Engineer: The target is dual specificity protein phosphatase 1 from Carya illinoinensis: MDQFDESFKNQKGGPLQVLKVTRYVKESDTLSEIEEGLFLGSIGAAKNKTALKSLNVTHVLTVASSLPPAHPNDFLYKVINVIDRKDTDMKQYFTECFDFIDEAKRLGSGVLVHCVAGKSRRLILPSPSSVTIVVAYLMKKHGMSLLKALEHVKSRRSKAAPNSGFVSQLREFEKSLQDSKNT

The starting minibinder is: QKTLEEVEAQAKREFKRRFKKIQRRRARRAASGSPGEQAEGNAKEYQEMLAFFKEVRERRERAQ

A model of the two together, with the target as the first chain:
């Protein structure tokens, strides 16, 4: 479906109708609750201040290159400056991201993990980088296997997936978690 | 001595109050300040919040 369908101009006309169509395109599809206090989304979710406040989100974890905070006065931001390439080292960011997520949840609030739109023309898919952070978090905090964590995320946001290089890094992370449990 | 549950409940209430105060301060500054003043103020407020998070961790450790 063309996101700029000309039929949008035929209704009541005016800027409000254009804005309604733009917001309809994916506000409900851009924000997914992975678990209590942890949300995964795209740039549309990050721009929707009202929705984030209603969900008691106080922390925004931005996983994208060169993306400034949309609402710097309303939320606490952490920005992870990465590019969604198979060889991007995501593991180096896990600890600081986990601490940021834990901080929000321990204080009874929520965190949005978001990105710029991925490779999809629809601009609604979470990036592989943002998905990788969330999958790694579930593995660390709940002892989930990589497979179970991936299944959980996909059950909450269909088509959300790491790229193949990030899957390899998550397998290494899984092994490291198992090794520290055995020692 | 306070229990871990009491420490966590108190920290949640204090966080909510501090976060709201920061939001109001940031909004006032945005209405009258330059981008440089806004960025500097936001950074200072984040450092204040980091100090609060450290204090909460220490309180939790003492309660365990």
């Amino acid at each position: 479906m063309d996101q700029f369908d000309e039929s949008f101009k035929n209704q009541k006309g005016g800027p409000l109708q254009v804005l309604k169509v733009t917001r309809y395109v994916k506000e409900s599809d851009t924000l997914s609750e992975i678990e209590e206090g942890l949300f995964l989304g795209s740039i549309g979710a990050a721009k929707n201040k009202t929705a984030l406040k209603s969900l008691n989100v106080t922390h925004v974890l931005t996983v994208a290159s060169s993306l400034p905070p949309a609402h710097p006065n309303d939320f606490l931001y952490k920005v992870i400056n990465v590019i969604d390439r198979k060889d991007t080292d995501m593991k180096q960011y896990f600890t600081e991201c986990f601490d940021f997520i834990d901080e929000a949840k321990r204080l009874g609030s929520g965190v949005l993990v978001h990105c710029v739109a991925g490779k999809s023309r629809r601009l609604i898919l979470p990036s592989p980088s943002s998905v990788t952070i969330v999958v790694a978090y579930l593995m660390k905090k709940h002892g989930m296997s990589l497979l179970k964590a991936l299944e959980h995320v996909k059950s909450r946001r269909s088509k959300a997936a790491p790229n193949s290089g990030f899957v390899s890094q998550l397998r290494e992370f899984e092994k490291s978690l198992q090794d520290s449990k055995n020692t | 001595q306070k229990t871990l549950e009491e420490v966590e409940a108190q920290a949640k209430r204090e966080f909510k109050r501090r976060f709201k105060k920061i939001q109001r301060r940031r909004a006032r500054r945005a209405a009258s300040g330059s981008p440089g003043e806004q960025a500097e103020g936001n950074a200072k407020e984040y450092q204040e919040m980091l100090a609060f998070f450290k204090e909460v961790r220490e309180r939790r450790e003492r309660a365990q």

Analyst: All structures and outcomes here are model predictions, untested by experiment.

Engineer: What does A30G/Y46R/F53L do? Binder A30 grazes target N73, Y46 brushes target L76 and F100, and F53 rests against target L76, E103 and L107.

Analyst: It ranks far worse than the start, with no reliable placement on the target. Shrinking F53 may weaken hydrophobic packing, but its effect isn't isolated.

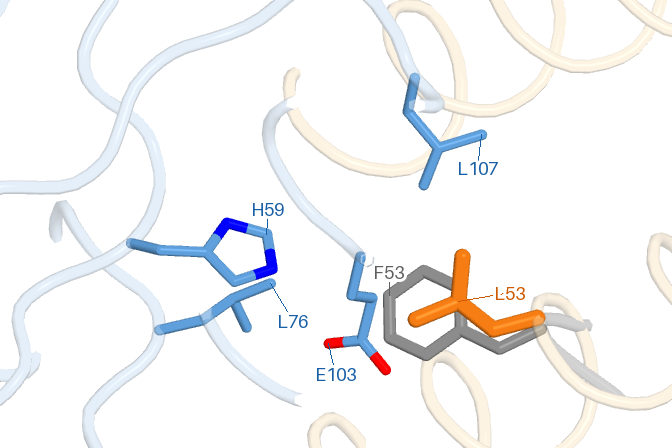
F53L overlaid on the earlier pose, with the old side chain gray, the new one orange, and target H59, L76, E103 and L107 blue. Each close-up shows one of several predicted models, with close polar atoms joined by dashes; the text goes by what most predictions agree on, which may be fewer bonds.

Engineer: And G33A/Y46Q/R62A? Of these, only Y46 has even light contact, with target L76 and F100.

Analyst: The modelled interface improves, making this candidate the parent sequence. Q46 grazes target Y77, while binder Q38 loses its hydrogen bond to target N73. These contacts don't explain the gain.

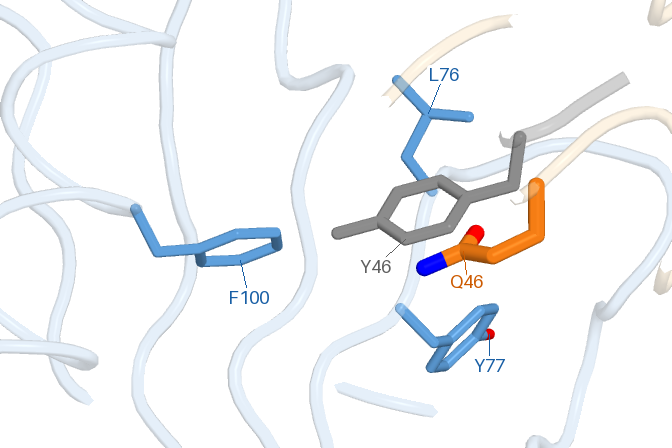
Y46Q beside target L76, Y77 and F100.

Engineer: What about F15P? This first-helix ring lies against target T58, H59, L76 and L107.

Analyst: The calculation strongly disfavors it and finds no dependable pose. Proline removes the ring and lacks the backbone NH that helices use, probably harming both packing and fold.

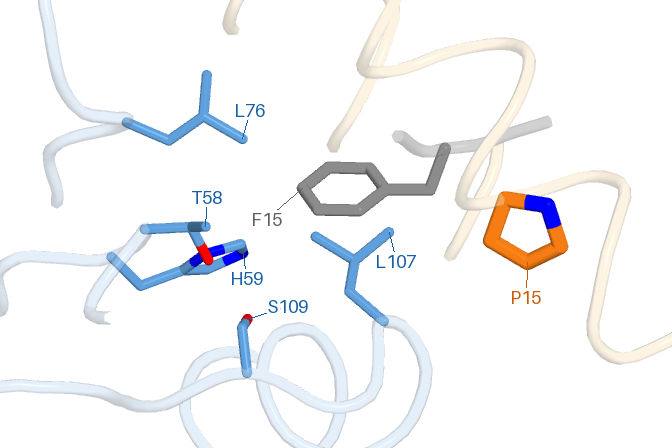
F15P among target T58, H59, L76, L107 and S109.

Engineer: K12R/F15V/N42R replaces that ring too. Binder K12 meets target L107 and G108, and N42 skims target P72 and N73.

Analyst: It comes out far behind in the prediction, its position uncertain. Valine may be too short to replace the ring, though the other mutations could contribute.

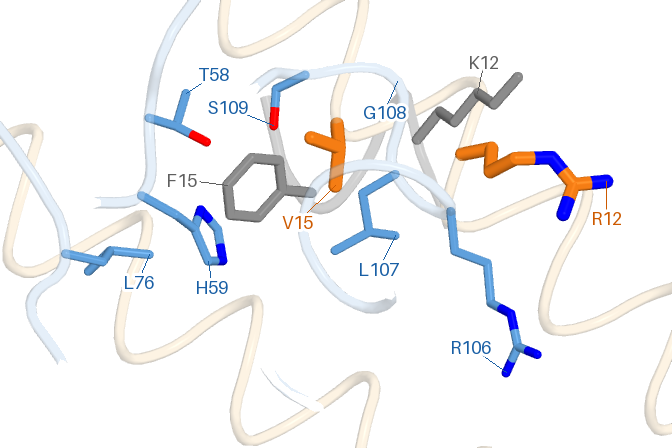
F15V and K12R near target T58, H59, L76, L107 and G108.

Engineer: How does E8I/F15Y/F19M fare? Besides changing F15, it replaces E8, which grazes target R106, and F19, which covers target T58, F75 and L76.

Analyst: It ranks worse. In a shifted pose, I8 reaches target L107, Y15 hydrogen-bonds to target T58's backbone but leaves H59, and M19 retains target F75 and L76. Binder Q23 loses its bond to target D74's backbone. The new contacts may not repay the losses.

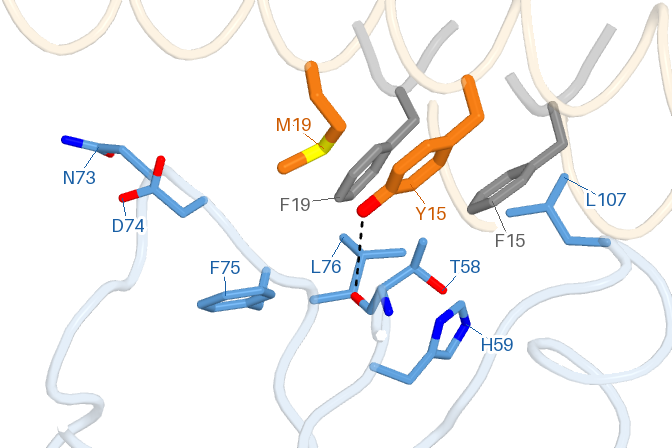
F15Y and F19M near target T58, H59, F75, L76 and L107.

Engineer: And M49R, in the second helix? The methionine only brushes target L76.

Analyst: It is predicted to bind much more weakly, without a credible pose. A charge beside that leucine is probably costly, even though the original contact is light.

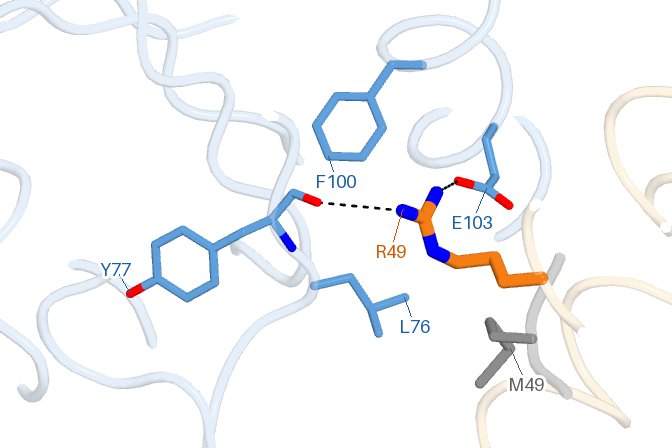
M49R beside target L76, Y77, F100 and E103.

Engineer: What does E8V do alone, replacing the glutamate that grazes target R106?

Analyst: It comes out ahead in the prediction and joins the parent sequence. V8 settles against target L107, plausibly extending the hydrophobic contact. The pose also shifts: binder K12 trades target L107 for a hydrogen bond to N56, and binder F19 moves from target T58 toward N73 and D74.

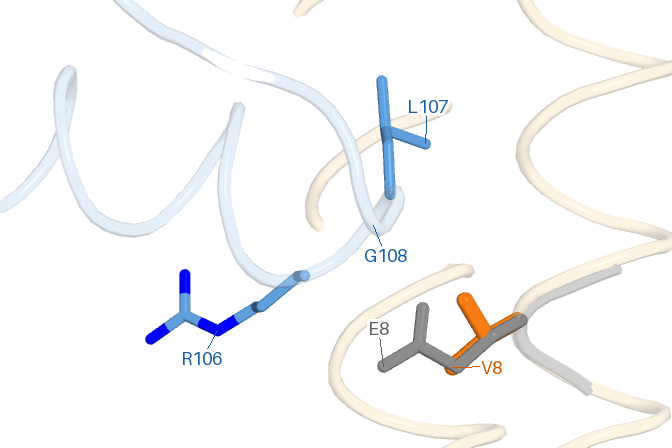
E8V near target R106, L107 and G108, with the old binder overlaid on the new pose.

Engineer: How about F15L/F19G/F53Y? F15 now touches target T58, H59 and L107; F19 spans target N73 through L76; F53 meets target H59, L76, E103 and L107.

Analyst: The modelled interface deteriorates sharply, leaving no trustworthy pose. Losing the first helix's rings likely strips away packing, and glycine may loosen that helix.

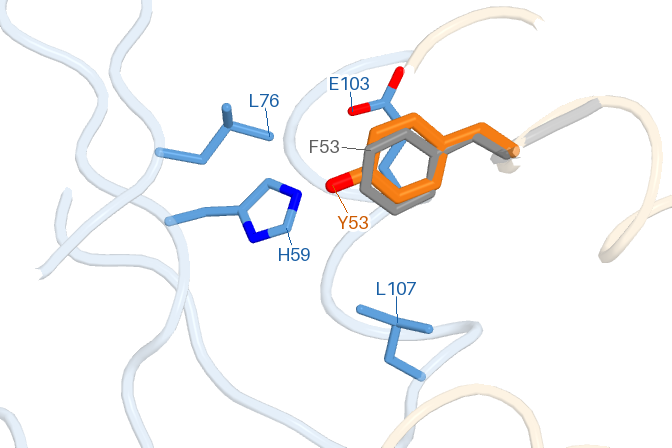
F53Y overlaid on the earlier pose, near target H59, L76, E103 and L107.

Engineer: F15I/Q23F/F53K changes two of those rings, plus Q23, which leans on target N73. What happens?

Analyst: This candidate ranks far worse and cannot be placed reliably. Lysine at 53 could put a charge between the target's leucines, one of several possible causes.

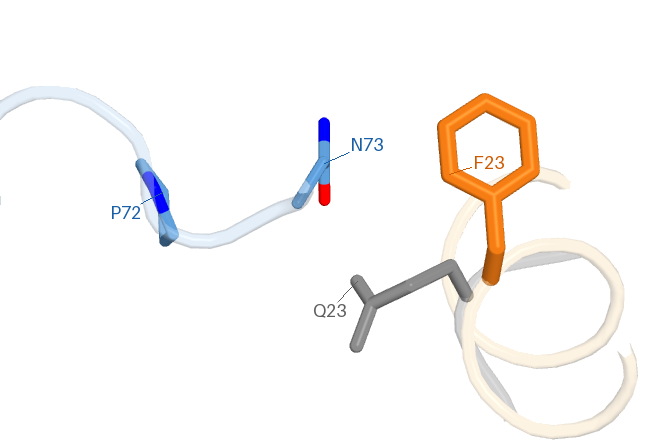
Q23F overlaid on the earlier pose, beside target P72 and N73.

Engineer: And F15K/F19R/R57E? It replaces both first-helix rings and R57, which lies against the similarly charged target R106.

Analyst: It is heavily disfavored by the calculation, and no clear pose emerges. Glutamate could complement R106, but charging both hydrophobic positions probably outweighs any benefit.

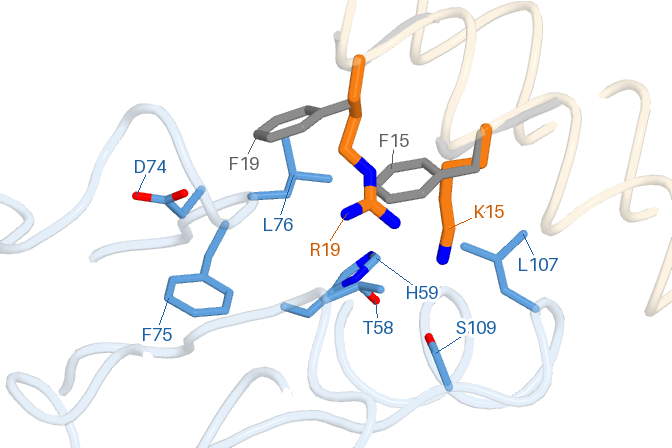
F19R and F15K overlaid on the earlier pose, near target T58, H59, F75, L76 and L107.

Engineer: What of K12N/F19L/R60K? K12 bonds to target N56, F19 covers target N73 through L76, and R60 touches target R106, hydrogen-bonding to its backbone.

Analyst: Predicted binding is much weaker, with no settled arrangement. Each replacement is smaller, so even these mild mutations may leave their partners out of reach.

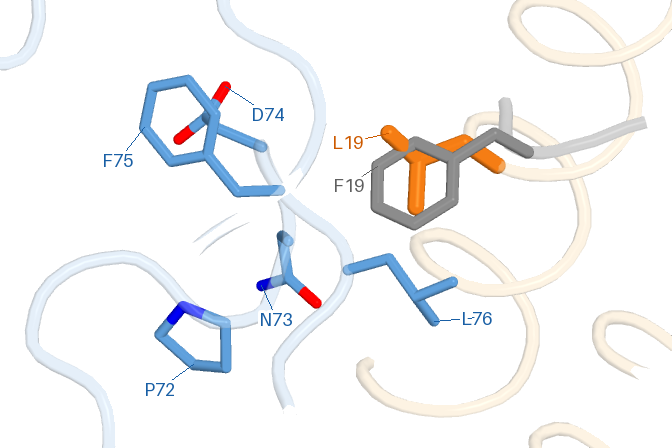
F19L beside target P72 through L76.

Engineer: How does V8W/F15V/R57Q do? V8 and F15 share target L107, and R57 adjoins target R106.

Analyst: It falls far behind in the prediction, its pose unresolved. Tryptophan might crowd L107, but losing F15 is again a plausible cause.

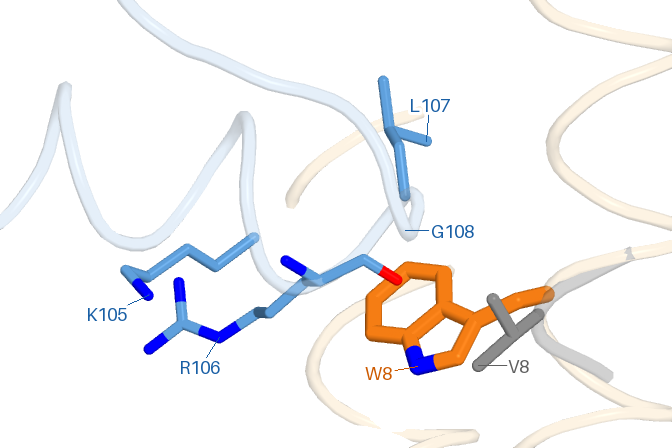
V8W overlaid on the earlier pose, near target K105 through G108.

Engineer: And V8E/K12R/Q23L? The old residues contact target L107, N56 and N73, respectively.

Analyst: The calculation favors it, so it becomes the parent sequence. The pose shifts, and the restored E8 forms a salt bridge with target R106. R12 hydrogen-bonds to that residue's backbone and lies along target L107. L23 meets target D74, and binder R26 bonds to target P72's backbone. Glutamate may suit position 8 better with these partners, but no mutation earns the credit alone.

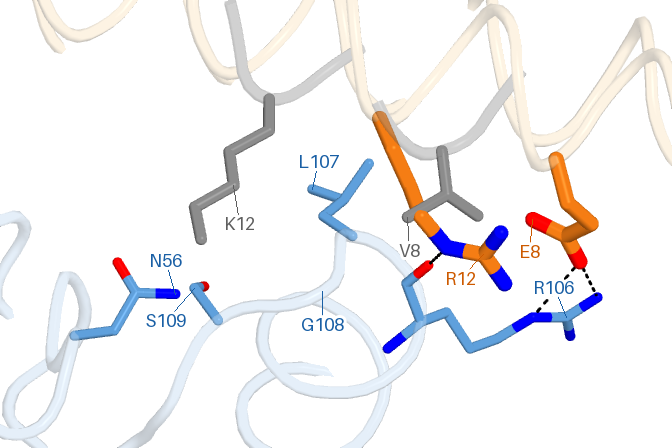
K12R and V8E near target N56 and R106 through S109.

Engineer: What about Q38Y? The glutamine rests against target N73 and hydrogen-bonds to it.

Analyst: It ranks far worse, lacking a convincing pose. The bulkier, stiffer tyrosine probably cannot reproduce the pairing between the two amides.

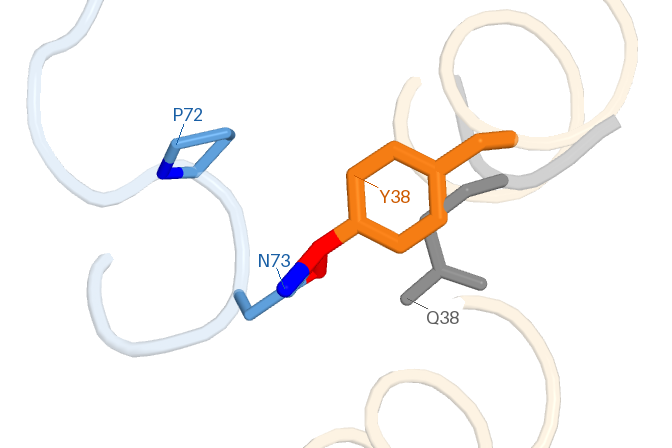
Q38Y beside target P72 and N73.

Engineer: And E8V/R12L/F53A? E8 and R12 hold target R106, while F53 covers target L76, E103 and L107.

Analyst: The modelled interface deteriorates severely, and placement becomes unreliable. Removing polar links and a large ring together likely costs more than valine can recover.

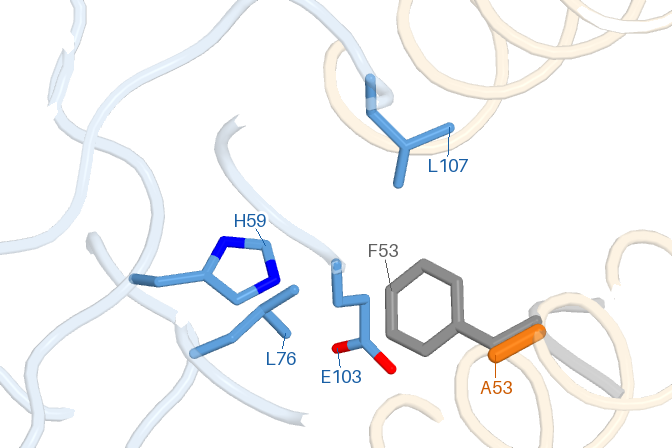
F53A overlaid on the earlier pose, near target H59, L76, E103 and L107.

Engineer: What does Q10E change? That glutamine has no lasting target contact.

Analyst: It ranks about level, so the parent sequence stays. E10 makes no steady contact either, which probably explains the indifference.

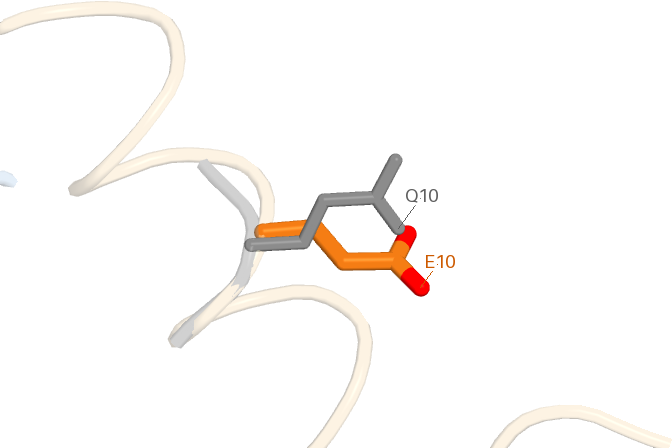
Q10E, with no target residue close enough to draw.

Engineer: Which candidate is best overall?

Analyst: The one carrying K12R/Q23L/G33A/Y46Q/R62A, which ranks far better than the start and has a confidently predicted interface: QKTLEEVEAQARREFKRRFKKILRRRARRAASASPGEQAEGNAKEQQEMLAFFKEVRERREAAQ

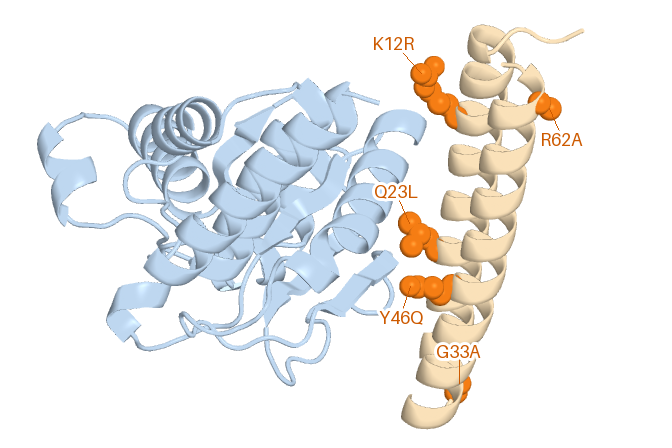
The final complex, with the target pale blue, the binder pale orange, and side chains differing from the start as orange spheres.

Engineer: What does this target want from a binder?

Analyst: The predictions favor a hydrophobic center: binder F15, F19, M49 and F53 around target L76, with F15 and F53 also covering target L107. On one flank, they favor acidic E8 and long, basic R12 together at target R106. On the other, binder R26, Q38 and N42 supply hydrogen bonds to the target loop around P72 and N73, while L23 touches target D74 and Q46 bonds to target Y77's backbone.

Single mutations argue against proline at 15, arginine at 49 and tyrosine at 38. Every candidate replacing F15, F19 or F53 ranks worse, so the predictions favor keeping all three rings, although F19 and F53 change only alongside other positions.